# Reading a Minibinder Interface on Bacterial Ribosomal Protein bL21

A tyrosine stands second in the chain of bacterial ribosomal protein bL21, offering both an aromatic ring and a polar hydroxyl. Around it lie a lysine, an arginine, a glutamate and several greasy strand residues, so this site mixes charge with hydrophobic surface. The structures and the changes in affinity described here were all computed; none was measured.

Target sequence: MYAILNIGGKSYKISKDSEILVDLREAKEGEKLSFNTVTLFRDEKEIIVGTPYVDKIKVDAKVVDPLVKGEKQTVFKYKSKTNYRVKTGHRQKFTLIKITDIKAAKATAAAE

Starting binder, 87 residues: GKKTFRVNLEEPNFVEDFIKMIKEVLDALGIDDEDDELVKELRELLKEAKENPEAIEQAIEVLEEIIMKNAEKKKKAKKKAKKNHHH

Backbone model:
């Protein structure tokens, strides 16, 4: 069982207990988050695809670490002419979250 | 409203429903770039799907990439449209 979750315009393939690095957001450690921006869900029985979202699926997560810095990157771009600025270290900032639940709503027999 | 497509993978004859779903998803997402390499690969895999169960799994993986790439494209297009502003 897994889903594709869209957060901040980026997509993540996730299962229960997955930990993912999302773009930095204001959050506190232990804060609970909920997302309904699921674009695809699959388990052993079925595949469900949204256009754009599967509207009966909710993903719960919690913040594990509100600030995680990526590795320092030194970008060395080609020089085509004269002096070219060499970009030095930059660390992308993230928030680490853990997927705690994927709640797939099943069709109910409530209509009987 | 939003449209959601579902295929039961445990049905003996699901392959025709699966192929139909793929076509409907691409249409509903407005994906009509016939020259896109992922779209071409997906179409090739669907031709094999009735005879090759492995092609079905590969088609799902390619569909996932198409969905993920499409979400990124739409965000970039929105940003460019705002930057260019109205005439």
């Amino acid at each position: 069982m897994y889903a594709i979750l869209n957060i901040g315009g980026k997509s993540y393939k996730i299962s229960k207990d997955s930990e993912i690095l999302v773009d930095l957001r204001e959050a506190k450690e232990g804060e609970k988050l909920s997302f309904n921006t699921v674009t695809l869900f699959r388990d052993e029985k079925e595949i469900i695809v949204g256009t754009p979202y599967v509207d009966k699926i909710k993903v719960d997560a919690k913040v594990v670490d509100p600030l995680v810095k990526g590795e320092k990157q030194t970008v060395f771009k080609y020089k085509s002419k004269t002096n070219y600025r060499v970009k030095t270290g930059h660390r992308q900032k993230f928030t680490l979250i853990k997927i705690t639940d994927i709640k797939a709503a099943k069709a109910t027999a409530a209509a009987e | 409203g939003k449209k959601t497509f579902r295929v039961n993978l445990e049905e003996p004859n699901f392959v025709e429903d699966f192929i139909k779903m793929i076509k409907e998803v691409l249409d509903a997402l407005g994906i009509d770039d016939e020259d896109d390499e992922l779209v071409k690969e997906l179409r090739e895999l669907l031709k094999e799907a009735k005879e090759n169960p492995e092609a079905i799994e590969q088609a799902i993986e390619v569909l996932e990439e198409i969905i993920m790439k499409n979400a990124e494209k739409k965000k970039k297009a929105k940003k460019k449209a705002k930057k260019n502003h109205h005439h």

That tyrosine is target Y2. In the starting model, binder strand 1 (K3 to V7) runs along target residues I47 to T51, sharing backbone hydrogen bonds. Helix 1 covers V49 and T51 with M21, V25, A28 and L29. Helix 3 reaches Y2, I4, K13 and R42, largely through E57, I60, E64 and M68.

## E57A/E64G/E72N

With these three helix 3 mutations, predicted affinity fell sharply, and the starting design remained the current lead. E57 had formed a salt bridge with target R42, and A57 hardly reached it. E64 had bridged K13, hydrogen-bonded to Y2 and packed against Y2 and I4; G64 only grazed I4 and L40. E72, marginal beside G9, became an N72 without lasting contact. Binder E61 picked up a salt bridge with K13. Losing two acidic side chains that faced basic residues probably hurt, though the variant cannot apportion the loss.

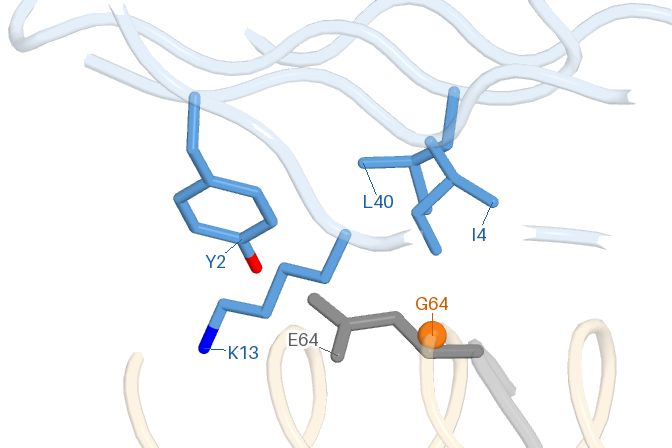
Close-up of E64G with target residues Y2, I4, K13 and L40; the old side chain is gray, the new one orange and the target blue. Each close-up shows one of several predicted models, with close polar atoms joined by dashes; only those that persist from model to model count as bonds in the text.

## A28V/L29E/E64D

This variant's predicted affinity dropped steeply, leaving the lead unchanged. On helix 1, V28 lost most of A28's contact with target T51, while E29 still packed there as L29 had. On helix 3, D64 gave up Y2 and K13, kept I4 and hydrogen-bonded to S11 and T39. The whole binder also shifted in the model: M21 left I47, V25 left V49, and E57 turned to Y2. With so much moving at once, no single mutation can be blamed.

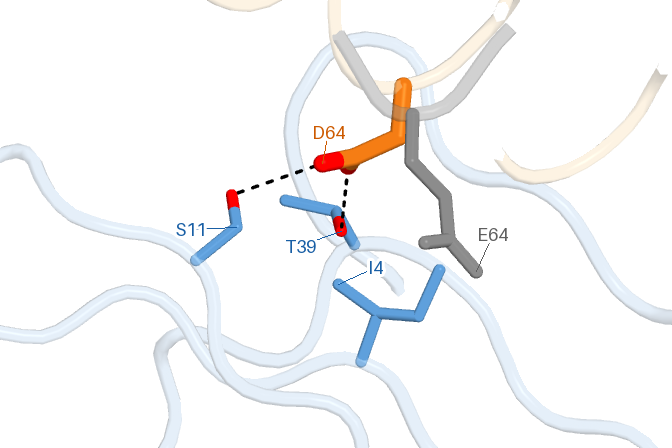
Close-up of E64D, the old binder laid onto the new pose, with target residues I4, S11 and T39.

## L9R/E10N/L29Q

Predicted affinity again fell sharply, so none of these mutations was kept. In the loop after strand 1, L9 had packed on target K45, E46 and I47. R9 kept the backbone hydrogen bond with K45 and some packing there, but sat near R42, a like charge that was probably unfavorable. N10 scarcely met K45, which E10 had covered. On helix 1, Q29 only brushed G50 and T51, where L29 had packed on T51.

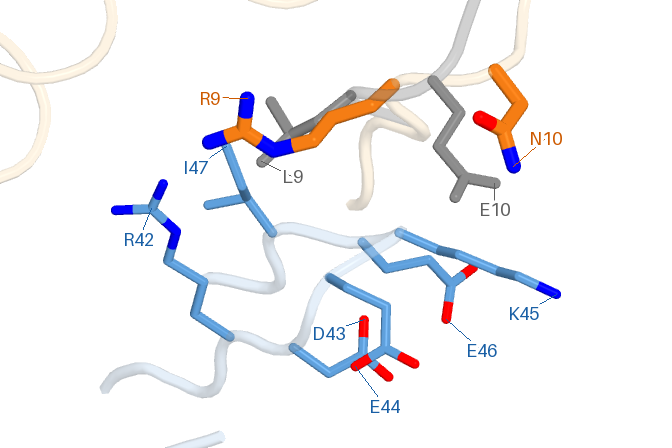
Close-up of L9R and E10N with target residues R42 to I47.

## R6H/E57D/E64R

Here too the predicted affinity went down by a wide margin, and the lead stood. In strand 1, H6 still packed on target E46 and I48, but a hydrogen bond to E46 replaced R6's salt bridge. D57 preserved the salt bridge with R42. R64 retained I4 alone, losing Y2 and the K13 salt bridge. Putting a positive charge where an acid had paired with K13 is a likely part of the cost, though R6H was changed alongside it.

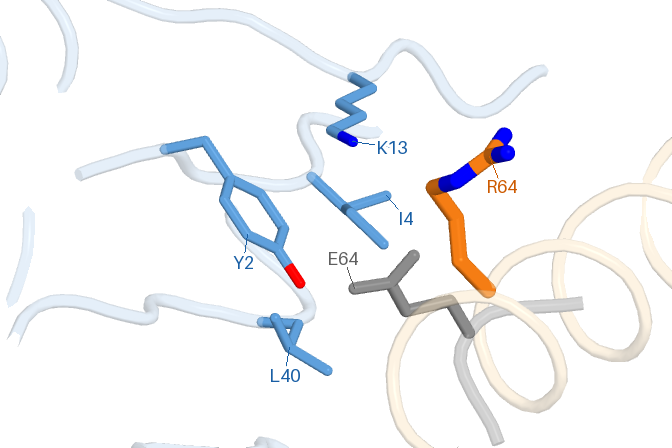
Close-up of E64R with target residues Y2, I4, K13 and L40.

## R6Y/V25I/I67V

Predicted affinity fell, though less steeply than in the variants above, and the lead did not change. Y6 packed on target I48 but lost both contact and salt bridge with E46; tyrosine carries no positive charge to replace arginine's, which may have mattered. On helix 1, I25 held V49 but not T51. On helix 3, V67 held T39 but not L40. M21, itself unmutated, lost I47 and V49.

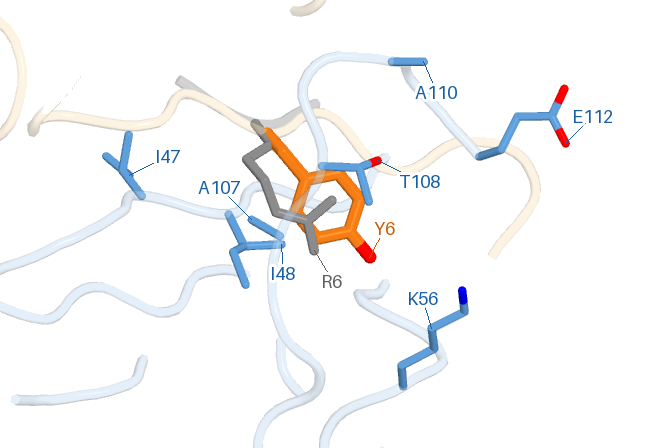
Close-up of R6Y with target residues I47, I48, K56, A107, T108, A110 and E112.

## K2N/K3R/A71M

This variant raised predicted affinity and became the current lead, carrying N2, R3 and M71 forward. In the N-terminal loop, N2 packed on target Y53 as K2 had. R3 kept the strand's backbone hydrogen bonds with T51. The clearest difference was on helix 3: A71 had only grazed N6, G9 and S11, whereas M71 packed on T39 and Y53. The larger hydrophobic side chain may account for some of the gain, but the three mutations were not separated.

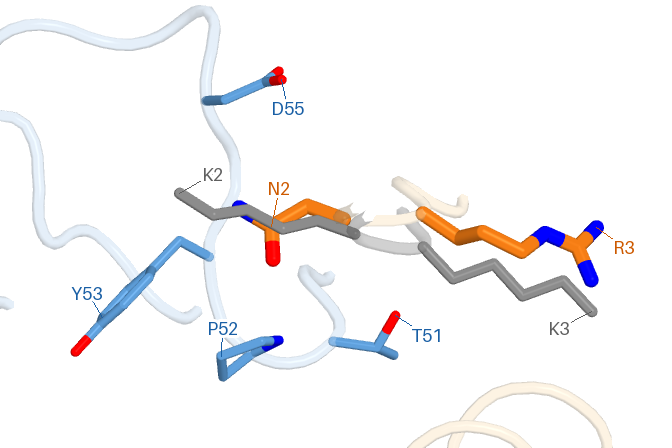
Close-up of K3R and K2N with target residues T51, P52, Y53 and D55.

## F5Y/A28D/K75A

Predicted affinity rose again, and Y5, D28 and A75 joined the lead. In strand 1, Y5 retained F5's backbone hydrogen bond with target V49 and its packing on T51. D28 on helix 1 still met T51, and A75 on helix 3 still met G9. Binder T4 packed on V54. These contacts hardly differ from those before, so they do not explain the improvement.

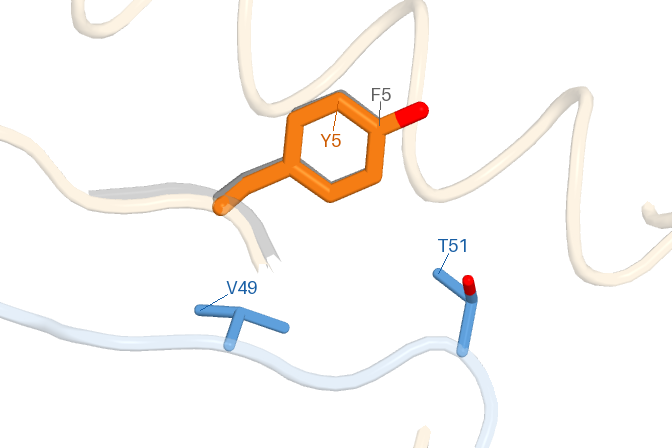
Close-up of F5Y with target residues V49 and T51.

## N2L/V7N/L29Y

Predicted affinity declined, and the lead kept its residues. In that lead, N2's side chain hydrogen-bonded to the backbone of target Y53 and packed on its ring; L2 did neither, only skimming P52. A leucine side chain cannot hydrogen-bond, a plausible handicap here. N7 kept V7's backbone hydrogen bond with I47. Y29 still packed on T51 and P52 and added a hydrogen bond to the backbone of G50, while I67 lost T39.

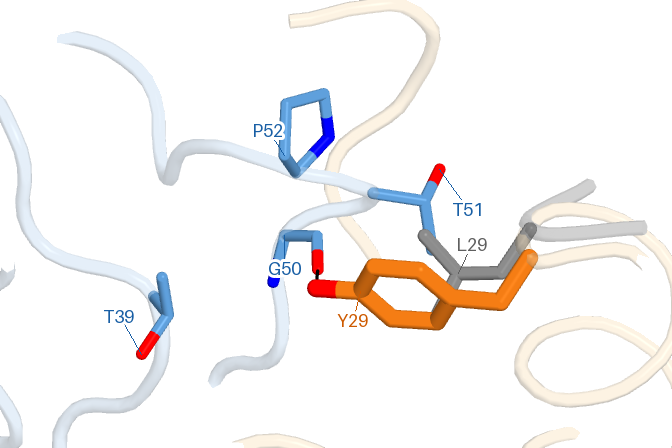
Close-up of L29Y with target residues T39, G50, T51 and P52.

## R6N/L9Y/I60A

A sharp fall in predicted affinity followed, and the lead was retained. N6 hydrogen-bonded to target E46 and packed on I48, without R6's salt bridge. Y9 kept the backbone hydrogen bond with K45 and packed on K45 as well as E46 and I47. On helix 3, A60 still touched R42 but lost I47, as might be expected of a smaller side chain. T4 also lost its hydrogen bonds to D55, and I67 its packing on T39.

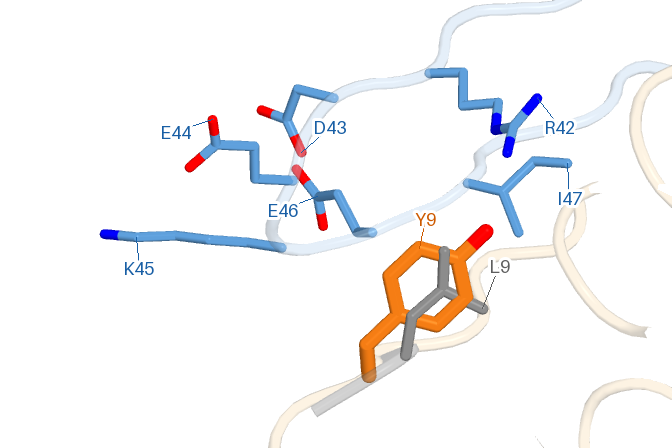
Close-up of L9Y with target residues R42 to I47.

## R6M/L9E/L29M

Predicted affinity fell sharply once more; nothing carried over. M6 packed on target E46 and I48 but, being uncharged, formed no salt bridge. E9 gained one with R42 while still contacting K45, E46 and I47. M29 matched L29's packing on T51 and P52. Elsewhere, T4 lost its hydrogen bonds to D55 and I60 exchanged I47 for L40. The new charge pair at position 9 evidently did not offset the variant's other changes.

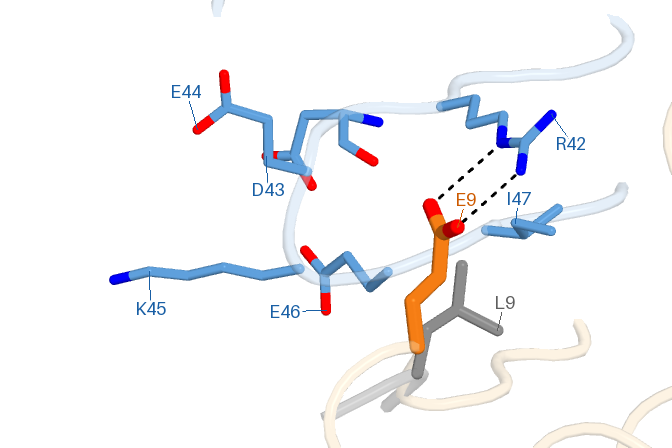
Close-up of L9E with target residues R42 to I47.

## V25S/E64D/M71I

For this variant, predicted affinity was far lower, and the lead persisted. S25 scarcely touched target V49 and T51, which V25 had packed against; its small polar side chain probably suits that greasy patch poorly. D64 hydrogen-bonded to S11 and T39 and held I4, but lost Y2, L40 and the K13 salt bridge. I71 packed on P52 and Y53, giving up M71's contact with T39.

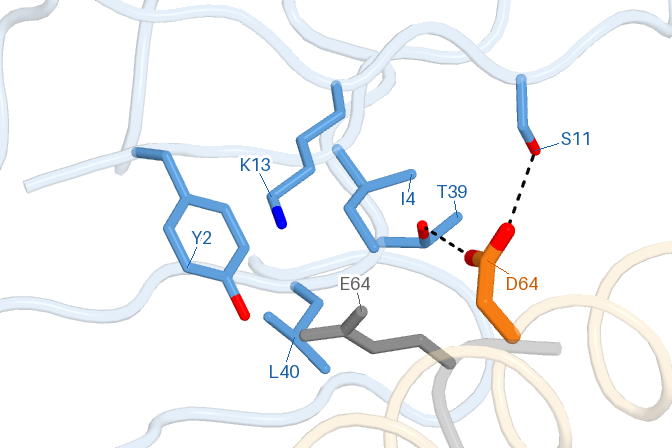
Close-up of E64D with target residues Y2, I4, S11, K13, T39 and L40.

## V7I/L29S/L63Y

Predicted affinity dropped heavily, with no change of lead. I7 kept V7's backbone hydrogen bond with target I47. S29, smaller and polar, barely met T51 and lost P52, a likely weakness. On helix 3, Y63 packed on L40 and V49, where L63 had only grazed V49. M71 lost T39. The added contact at position 63 did not rescue the combination.

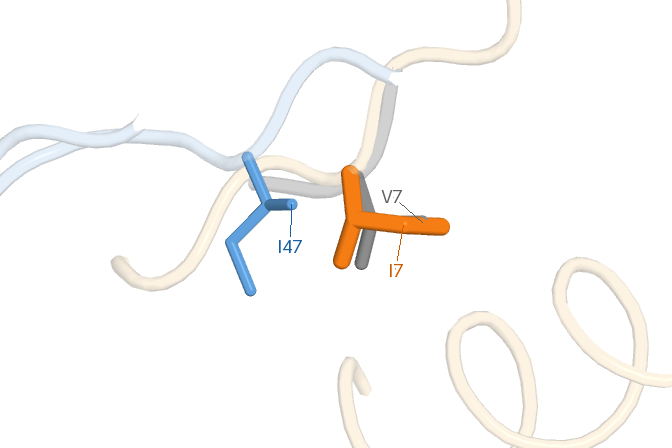
Close-up of V7I with target residue I47.

## R6Y/E10F/E64K

Predicted affinity fell sharply, and the lead endured. Y6 kept target I48 but lost E46. F10 packed on E44 and K45, a wider contact than E10's with K45 alone. K64 held only I4, losing Y2 and L40, and now sat near K13. Two positive charges side by side there probably repelled each other.

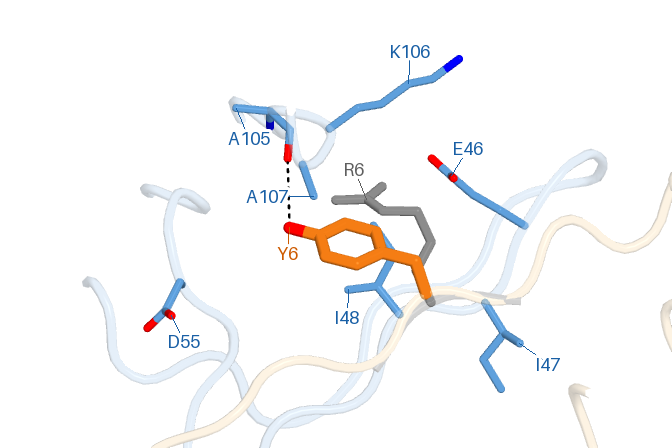
Close-up of R6Y with target residues E46, I47, I48, D55, A105, K106 and A107.

## N2F/T4K/I60E

The model gave much lower predicted affinity, so the lead stayed put. F2 packed on target P52 and Y53 but lost N2's hydrogen bond to the Y53 backbone. K4 moved to I48, abandoning V54 and its hydrogen bonds to D55. E60 bridged R42 and hydrogen-bonded to Y2 while E57 lost its own bridge to R42, so the new acid may merely have replaced an existing charge pair.

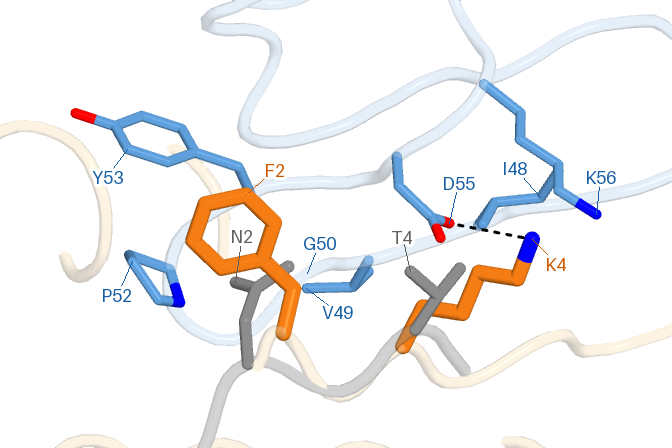
Close-up of T4K and N2F with target residues I48, V49, G50, P52, Y53, D55 and K56.

## N8Q/I67S/A75Q

Predicted affinity fell by a large margin, and the lead was unaltered. Q8 in strand 1 gained a hydrogen bond to target E46, which N8 had barely approached. On helix 3, S67 lost I67's packing on T39, and Q75 lost A75's on G9. L29 also left P52 and M71 left Y53. Shrinking a hydrophobic residue to serine probably contributed.

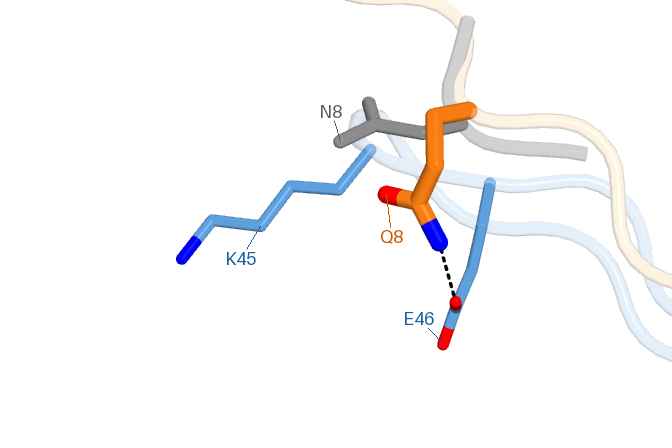
Close-up of N8Q with target residues K45 and E46.

## R6E/L63T/E64M

Predicted affinity fell sharply, and the lead held. E6 faced target E46, a like charge, though it packed on I48 and found a salt bridge with K56. T63 made no lasting contact. M64 still packed on Y2, I4 and L40, but lost the hydrogen bond to Y2 and the salt bridge with K13. Missing or mismatched charge at positions 6 and 64 is the likeliest fault.

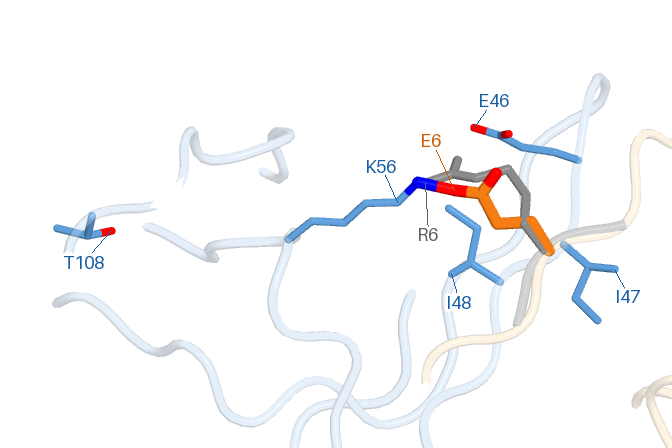
Close-up of R6E with target residues E46, I47, I48, K56 and T108.

## The final design

The best design is the start plus K2N/K3R/F5Y/A28D/A71M/K75A, with higher predicted affinity than the start.

Final binder: GNRTYRVNLEEPNFVEDFIKMIKEVLDDLGIDDEDDELVKELRELLKEAKENPEAIEQAIEVLEEIIMKNMEKKAKAKKKAKKNHHH

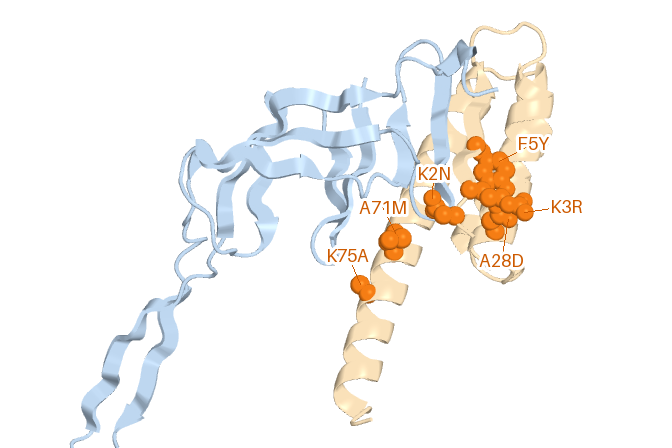
The whole final complex, target pale blue and binder pale orange, with side chains that differ from the start as orange spheres.

## What this target wants from a binder

The predictions favor a strand paired with target I47 to T51, backed by two helices. Position 64 wants glutamate, long and acidic, for Y2 and K13: aspartate, glycine, arginine, lysine and methionine all came with sharp falls. Position 6 favors arginine opposite E46; neutral, aromatic and acidic replacements all accompanied losses. Because every variant combined mutations, these are strong hints rather than proofs.

Hydrophobic side chains appear to suit positions 9, 25, 29, 60 and 67, although similar replacements at some of them also sat in losing combinations. Asparagine at 2 and methionine at 71 look favorable near Y53. At position 7, backbone pairing survived both mutations, so contacts there say little about side-chain preference.

Best avoided are positive charge near K13 or R42, negative charge facing E46, and small polar residues over the greasy patches. A new contact is no guarantee: several variants gained one while their predicted affinity fell.